The starting design was a 126-residue nanobody set against ferrous iron transport protein A from Actinomycetes. All structures and binding outcomes described here were predicted by computation, and none was measured.

Target sequence: MRQDWPAGALAAGSRVVVVRDPGWDGPWRNEFLGTIDAMGAPEPVEHRHARAGELAYWVTFDEPQYDGDGDGPYRKAWIWDRYLRPSP

Starting nanobody: QVQLVESGGGLVQAGDSLRLSCAASGRTLSTYKMGWFRQALGKEREFVAVINWITDKMYYTDSVKGRFTISRDNAKNTVYLQMNSLKPEDTAVYYCARAYGPVGPRYSDSDYYNYWGQGTQVTVSS

Predicted complex (target, then binder):
């Protein structure tokens, strides 16, 4: 089950920055660093604003984060590919 | 895919109580927020209540505060809406909504949610 990693997807352990998206603003108060988590493979997002086949990933955060509703702290979340950039 | 199945709707009199249930079935994903919207005949769908599955924070629209209580059962992947002191203006189709990750800025916007049920009718007669 967890070994069904899609071809071309970011690998578990990859470092990422969670960023805003100009076309559909992100749900987080800040941009922040994290790591792709192996707890589950990336899966397609089923949402009218997602691009066809757009994946979402489990990401573990370097620092606790708060969402746009002020809820938190979160230490990991399911994050759409559009909000992810590779980090050194 | 994930399906949401509402139950517990019906015809009741003003002052009565009802309990709605919504169970998620199919492929299981971690729930972020899950809750209820409603749509009365001739009106737009409106936010009713939501529970944050991670923090247990709960939000309600003003017209139901003190009368409705949202709750959850993690083992059953189910959310409940206990509706007390029902009024005729509560008459609507009630829709279950689920997000497994934040997708927009506000929980009260219907675009926030990934999955929706088919709805269950609640009718409150005077």
């Amino acid at each position: 089950m967890r070994q069904d990693w899609p071809a071309g997807a970011l690998a578990a352990g990859s470092r990422v920055v969670v960023v805003r998206d100009p076309g559909w603003d992100g749900p987080w108060r800040n941009e922040f660093l994290g790591t792709i988590d192996a707890m589950g493979a990336p899966e397609p997002v089923e949402h009218r604003h997602a691009r066809a086949g757009e994946l979402a990933y489990w990401v573990t955060f370097d620092e606790p984060q708060y969402d746009g509703d002020g809820d938190g702290p979160y230490r990991k979340a399911w994050i759409w590919d559009r909000y992810l950039r590779p980090s050194p | 895919q994930v399906q949401l199945v509402e139950s517990g709707g019906g015809l009741v009199q003003a002052g009565d109580s009802l309990r709605l249930s919504c169970a998620a079935s199919g492929r299981t994903l971690s729930t972020y927020k899950m809750g209820w919207f409603r749509q009365a005949l001739g009106k737009e769908r409106e936010f009713v209540a939501v529970i944050n599955w991670i923090t247990d924070k709960m939000y309600y629209t003003d017209s139901v505060k003190g009368r409705f209580t949202i709750s959850r059962d993690n083992a059953k992947n189910t959310v409940y809406l206990q509706m007390n002191s029902l009024k005729p203006e509560d008459t609507a189709v009630y829709y279950c909504a689920r997000a497994y990750g934040p997708v927009g800025p506000r929980y009260s916007d219907s675009d926030y949610y990934n999955y929706w049920g088919q709805g269950t009718q609640v009718t409150v007669s005077s």

Residues are numbered sequentially along each chain, and belong to the binder unless marked as the target's. In the starting model, CDR1 and CDR2 met an acidic target loop, with K33 forming salt bridges to its D67, D69 and D71, and Y32 and I54 resting on its Y74. CDR3 lay across the target's W28, W78 and W80 and reached target residues E46 to H49. Each trial mutated the parent, the best design up to that point.

## Trial 1: CDR3

Y100R, D111P, Y113D and N114T were made together. Y100 had packed on target W78, D111 had bonded to target H47, R48 and H49, and Y113 and N114 had lain by target H47. In this binder, the mutations reduced predicted binding. No reliable pose emerged, so the loss could not be traced, although proline at 111 would have removed both a charge and a backbone hydrogen-bond donor.

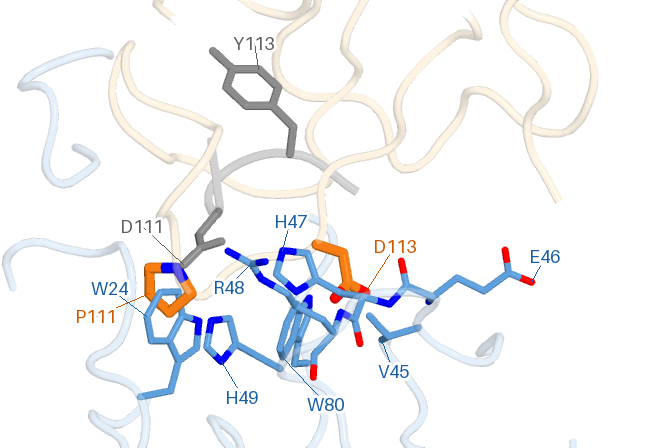
D111P and Y113D laid onto the parent's pose near target H47, R48 and H49, with old side chains gray, new ones orange and target residues blue. Here and below, any dashes link polar atoms that lie close in one sampled model; some don't hold up in repeat predictions, and the text doesn't count them.

## Trial 2: Positions 102 and 106

P102K replaced a proline packed on target P27 and W28, and R106V an arginine grazing target D69. Following these mutations, the binder was predicted to bind more weakly. Its placement was uncertain; a flexible, charged lysine may have been a poor substitute for a rigid ring on a nonpolar patch.

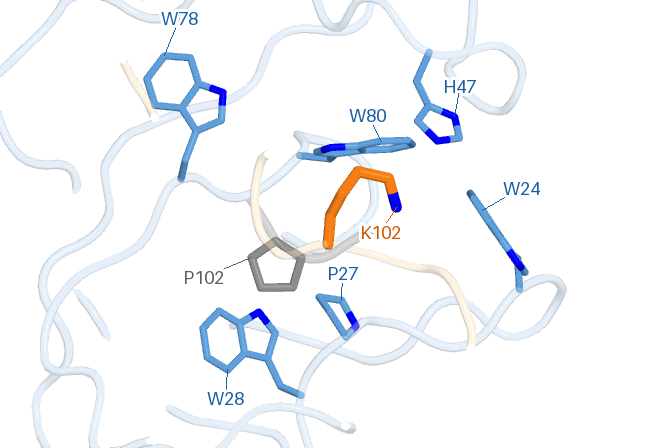
P102K near target P27 and W28.

## Trial 3: Positions 33 and 100

K33R altered the lysine paired with target D67, D69 and D71, while Y100D removed the ring on target W78. The variant's interface was predicted to bind far better, and it became the parent. R33 kept the salt bridges, D100 only brushed target W78 and W80, and S30 now packed on target W78, though K57 lost its salt bridge to target D71. Arginine's broad charged group may suit clustered aspartates, and the smaller D100 may have let CDR1 approach, but neither mutation was tested alone.

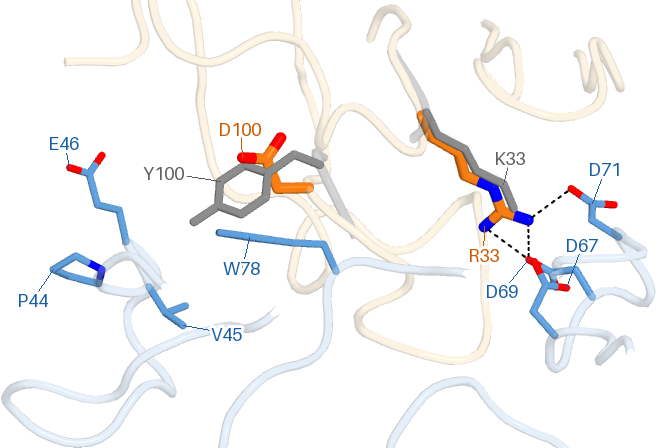
K33R and Y100D with target D67, D69, D71 and W78.

## Trial 4: Across the three CDRs

S30L, N52S and V103L were combined. S30 had touched target W58 and W78, N52 had hydrogen-bonded to target D71 and Y74, and V103 had packed on target W80. Placed in the parent, they shifted predicted binding sharply for the worse. L30 kept only target W58, S52 kept only target D71, and L103 left target W80. Serine was probably too short to span its partners, and the leucines may have fitted poorly against the tryptophans.

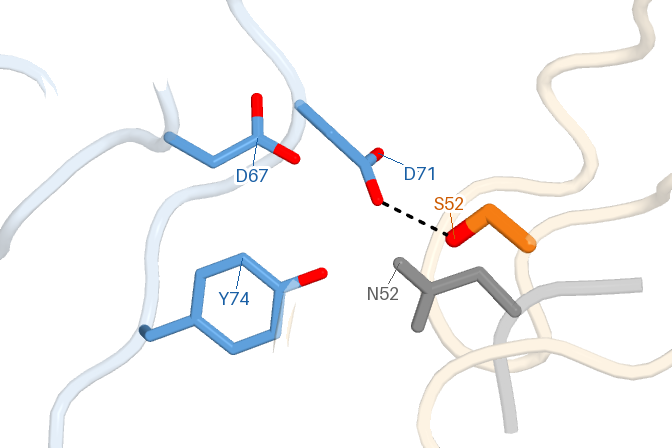
N52S beside target D67, D71 and Y74.

## Trial 5: Positions 27, 57, 103 and 104

This trial introduced R27Y, K57R, V103A and G104E. R27 had paired with target E43 and packed on target W78, K57 and V103 had rested on target D71 and W80 respectively, and G104 had skimmed target G26 and P27. The computed outcome, relative to the parent, was a large loss. Y27 hydrogen-bonded to target W58, R57 formed a salt bridge to target D71, and A103 and E104 reached target W24. Giving up the pairing with target E43, while adding an acid against an acidic surface, may have outweighed these contacts.

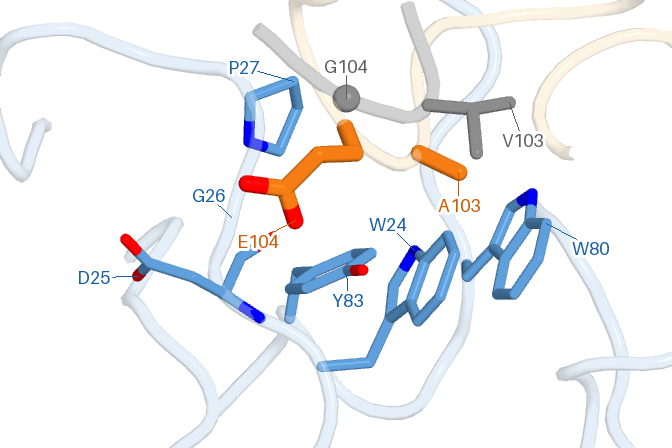
V103A and G104E near target W24, P27 and W80.

## Trial 6: Positions 104 and 106

G104R and R106L changed residues in only glancing contact, the first with target G26 and P27, the second with target D69. The binder bearing them was predicted to engage the target about as tightly as the parent, which was retained. R104 packed on target W24 and L106 stayed marginal, suggesting that both positions had room to vary in this parent.

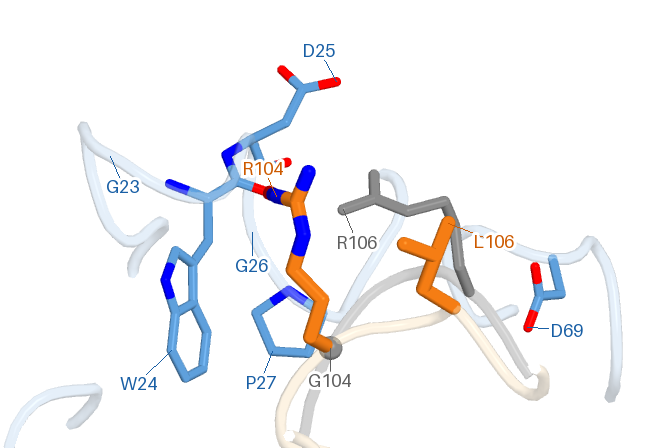
G104R and R106L near target W24, P27 and D69.

## Trial 7: Positions 30, 109 and 115

S30K, D109S and Y115D came next. S30 had packed on target W58 and W78, D109 had no lasting contact, and Y115 had rested on target E46. In this binder, they boosted predicted binding and were carried forward. K30 kept the packing and added a salt bridge to target E43, while S109 and D115 made no stable contact. D100 now hydrogen-bonded to target W80, and R106 paired with target D69. Lysine plausibly suited the site by laying its chain on the rings and its charge by the glutamate, though its share of the gain was not isolated.

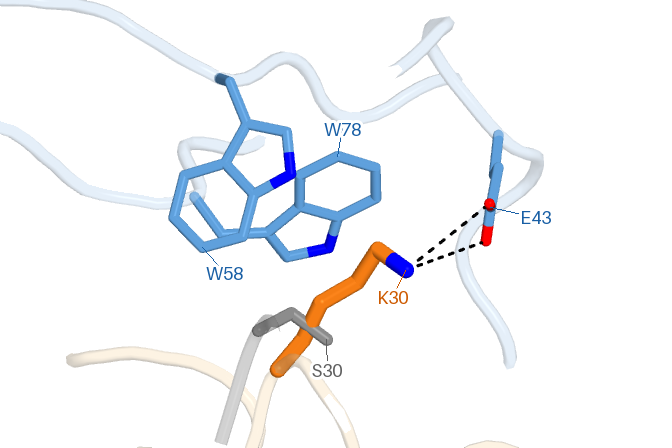
S30K with target E43, W58 and W78.

## Trial 8: Positions 111 and 114

D111S and N114P were paired. D111 had formed a salt bridge to target R48 and hydrogen bonds to target H47 and H49; N114 had bonded to the backbone of target E46. Following the mutations, the binder was predicted to bind much more weakly. S111 merely packed on target R48 and P114 on target H47, and Y113 lost its backbone bond to that histidine. The polar network holding this end of CDR3 appeared to have unravelled.

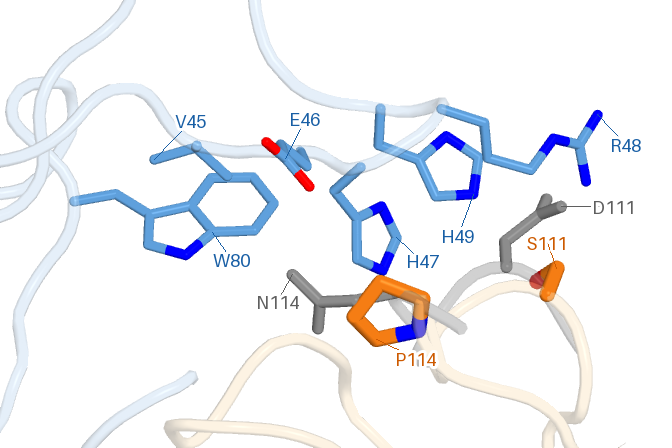
D111S and N114P along target E46 to H49.

## Trial 9: Two arginines

R33H and R106H replaced the arginines facing the acidic loop, where R33 had paired with target D67, D69 and D71, and R106 with target D69. This variant's interface was predicted to bind far worse. The pose shifted, H33 held no persistent contact, and H106 turned to target D25 and G26. Histidine, shorter and mostly neutral, was probably unable to hold the aspartates.

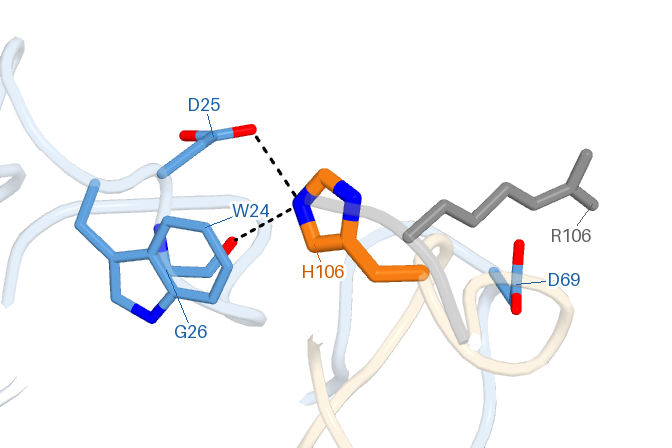
R106H with target D25, G26 and D69.

## Trial 10: Position 111

D111L alone replaced the aspartate engaging target H47, R48 and H49. Placed in the parent, it shifted predicted binding strongly in the unfavorable direction. L111 retained only the backbone bond to target H47, and D100 and R106 lost their bonds to target W80 and D69. Since leucine is of similar size, the missing carboxylate was the likely cause, consistent with the earlier losses involving serine and proline here.

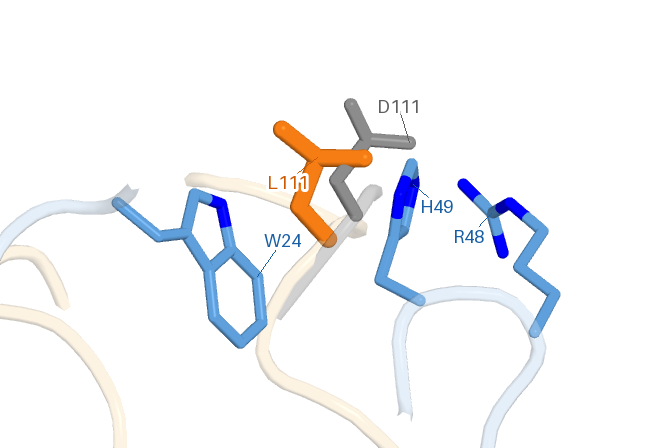
D111L beside target R48 and H49.

## Trial 11: Positions 57 and 114

K57R altered the lysine on target D71, and N114Y the asparagine against target H47 and the E46 backbone. Compared with the parent, the predicted outcome was a heavy loss. R57 gained a salt bridge to target D71. Y114 packed on target V45, H47 and W80 and hydrogen-bonded to that tryptophan, but the backbone bond disappeared, as did D100's bond to target W80. The bulky ring may have displaced more useful interactions than it supplied.

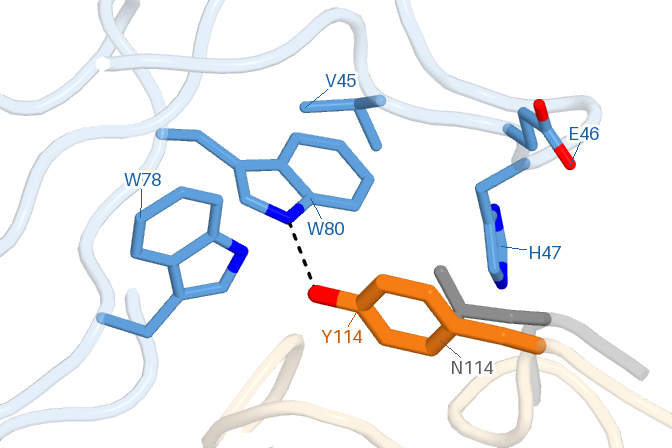
N114Y among target V45, E46, H47 and W80.

## Trial 12: Return to 33 and 100

R33P replaced the arginine among the target's aspartates, and D100Y restored tyrosine where aspartate had engaged target W78 and W80. The binder bearing both was predicted to engage the target far less tightly than the parent, and could not be placed with confidence. Tyrosine had been compatible with the starting pose, so suspicion fell more on proline, which removes the charge and constrains the backbone.

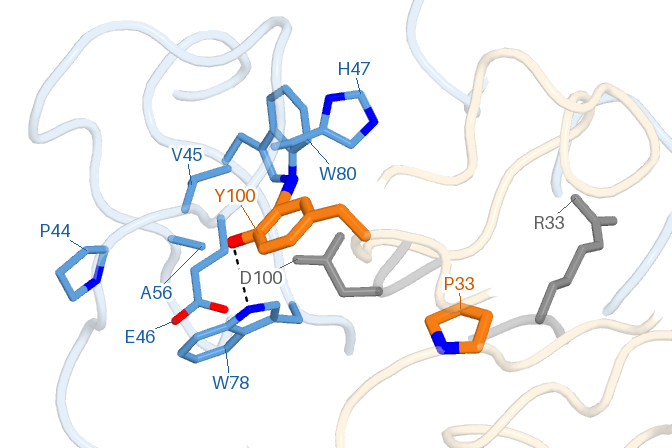
D100Y and R33P, with target residues including W78 and W80.

## Trial 13: Positions 30, 104 and 113

K30Y, G104N and Y113W were tested together. K30 had contacted target E43, W58 and W78, G104 had brushed target W24 and Y83, and Y113's backbone had bonded to target H47. In this binder, they did not appreciably alter predicted binding, and the parent stood. Y30 kept the packing without the salt bridge, N104 packed on target W24 and bonded through its backbone to target Y83, and W113 kept the backbone bond. Gains and losses may have cancelled.

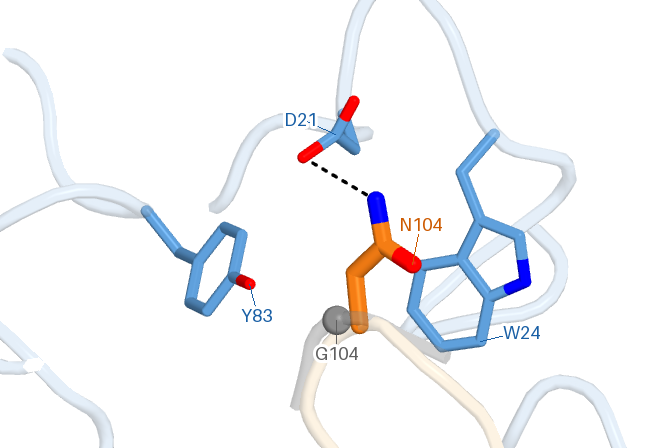
G104N near target D21, W24 and Y83.

## Trial 14: Positions 31, 54, 56 and 112

T31I, I54T, D56G and Y112A were combined. I54 had packed on target Y74 and Y112 had grazed target H47; the others had no regular partner. Following these mutations, the binder was predicted to bind more strongly, and it became the parent. Contacts at the mutated positions were unchanged, while T28 gained a hydrogen bond to target E43 and D100 one to target W78. Other contacts with target Y74 and P27 lapsed, so the interface offered no clear explanation.

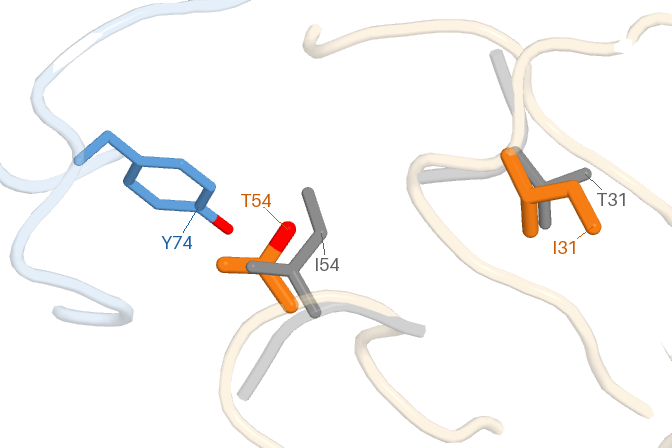
I54T and T31I with target Y74.

## Trial 15: Position 57

K57N replaced the lysine packed on target D71. The variant's interface was predicted to bind worse. N57 and T55 both hydrogen-bonded to target D71, but R33 lost its salt bridge to it and N52 its bond to target Y74. Removing a positive charge beside the acidic loop may have mattered, although charge was no guarantee, since both variants containing K57R had also fared poorly.

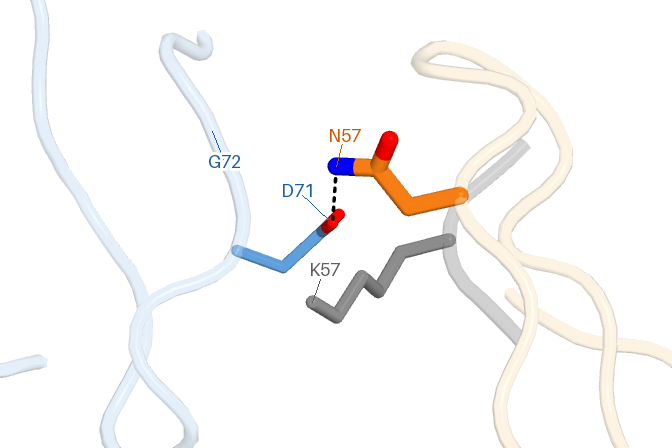
K57N beside target D71 and G72.

## Trial 16: Position 110

S110P changed a serine in faint contact with target R48. Placed in the parent, it shifted predicted binding favorably and was kept. P110 had no sustained target contact. Farther away, T55 engaged target D71 and Y74, while R33 and Y59 lost bonds to target D71. These exchanges did not explain the gain; proline may have stiffened CDR3 in a useful shape next to D111.

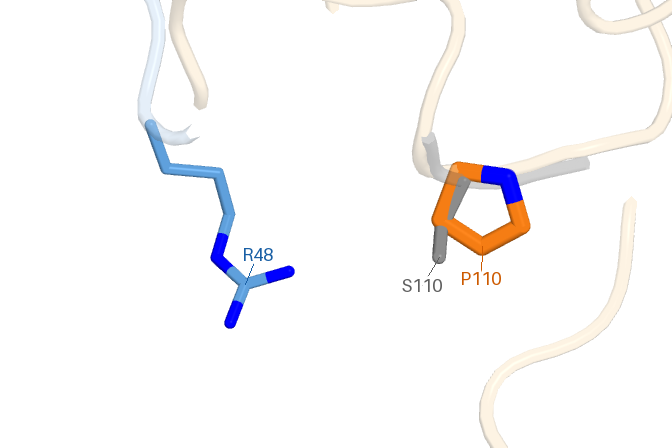
S110P near target R48.

## Trial 17: CDR1 and CDR3

Y32Q, R33T, G104H and Y107A were introduced. Y32 had contacted target D67 and Y74, R33 had paired with target D67 and D69, G104's backbone had bonded to target Y83, and Y107 had packed on target D69. Against the parent, the computed outcome was a large loss, with no dependable pose. Stripping rings and charge from around the acidic loop probably contributed, but no single mutation could be blamed.

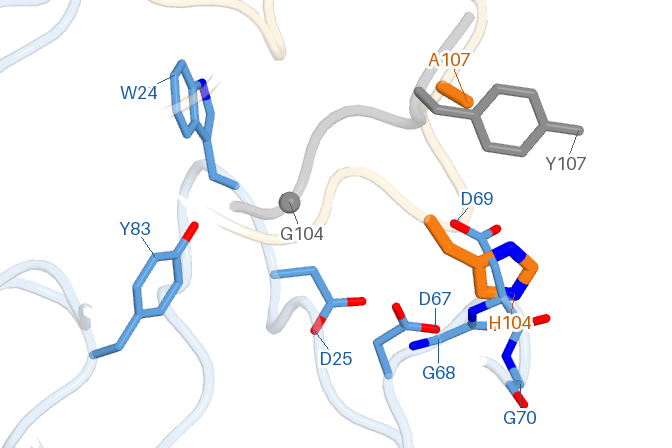
G104H and Y107A laid onto the parent's pose near target W24, D69 and Y83.

## Trial 18: Positions 100 and 112

D100L replaced the aspartate hydrogen-bonded to target W78 and W80, and A112I an alanine scarcely touching target H47. The binder bearing them was predicted to engage the target much less tightly than the parent. L100 only grazed target W78, I112 remained peripheral, and T55 lost its hold on target D71 and Y74. Leucine cannot accept hydrogen bonds from tryptophan rings, which may explain its poor fit at a seemingly hydrophobic site.

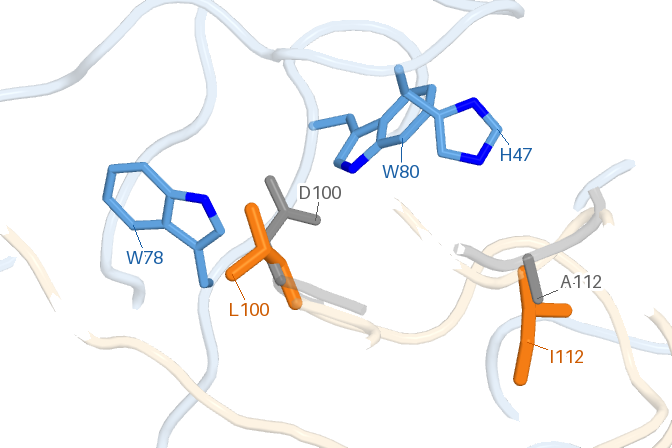
D100L and A112I near target H47, W78 and W80.

## The resulting design

The best design came from trial 16 and carried S30K, T31I, K33R, I54T, D56G, Y100D, D109S, S110P, Y112A and Y115D. It was predicted to bind far better than the starting nanobody, with a confidently modelled interface.

Final sequence: QVQLVESGGGLVQAGDSLRLSCAASGRTLKIYRMGWFRQALGKEREFVAVINWTTGKMYYTDSVKGRFTISRDNAKNTVYLQMNSLKPEDTAVYYCARADGPVGPRYSSPDAYNDWGQGTQVTVSS

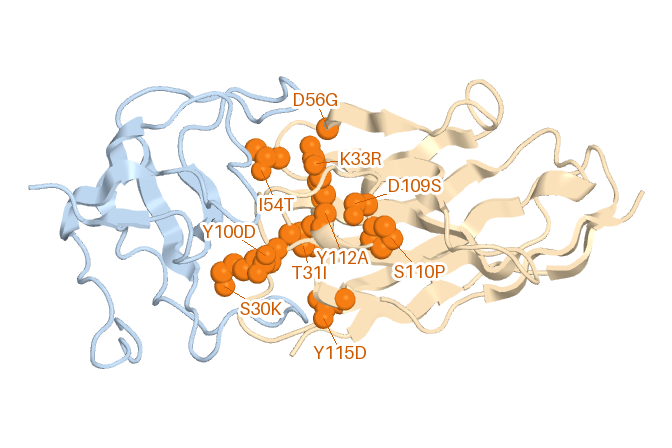
The final complex, with the target pale blue, the binder pale orange and side chains differing from the start as orange spheres.

## What the target favored

The predictions favored complementary charge at both target loops. The acidic loop, target D67 to D71, was best met by arginine at 33, supported by Y32, N52, T55, K57, R106 and Y107. Target H47 to H49 called for aspartate at 111, the preference most clearly shown by a single mutation, with proline before it and asparagine at 114.

Between these loops, the predictions favored a small hydrogen-bond acceptor, aspartate, at 100 against target W78 and W80, and compact nonpolar residues at 102 and 103. Lysine at 30 served target E43, W58 and W78 together, although tyrosine was tolerated in combination, and 104 accommodated arginine or asparagine.

They argued against removing the charge at 33, 57 or 111, shortening N52, or placing larger side chains at 100, 102, 103 or 114. Most of these warnings rested on combined mutations, and additional contacts alone did not ensure better predicted binding.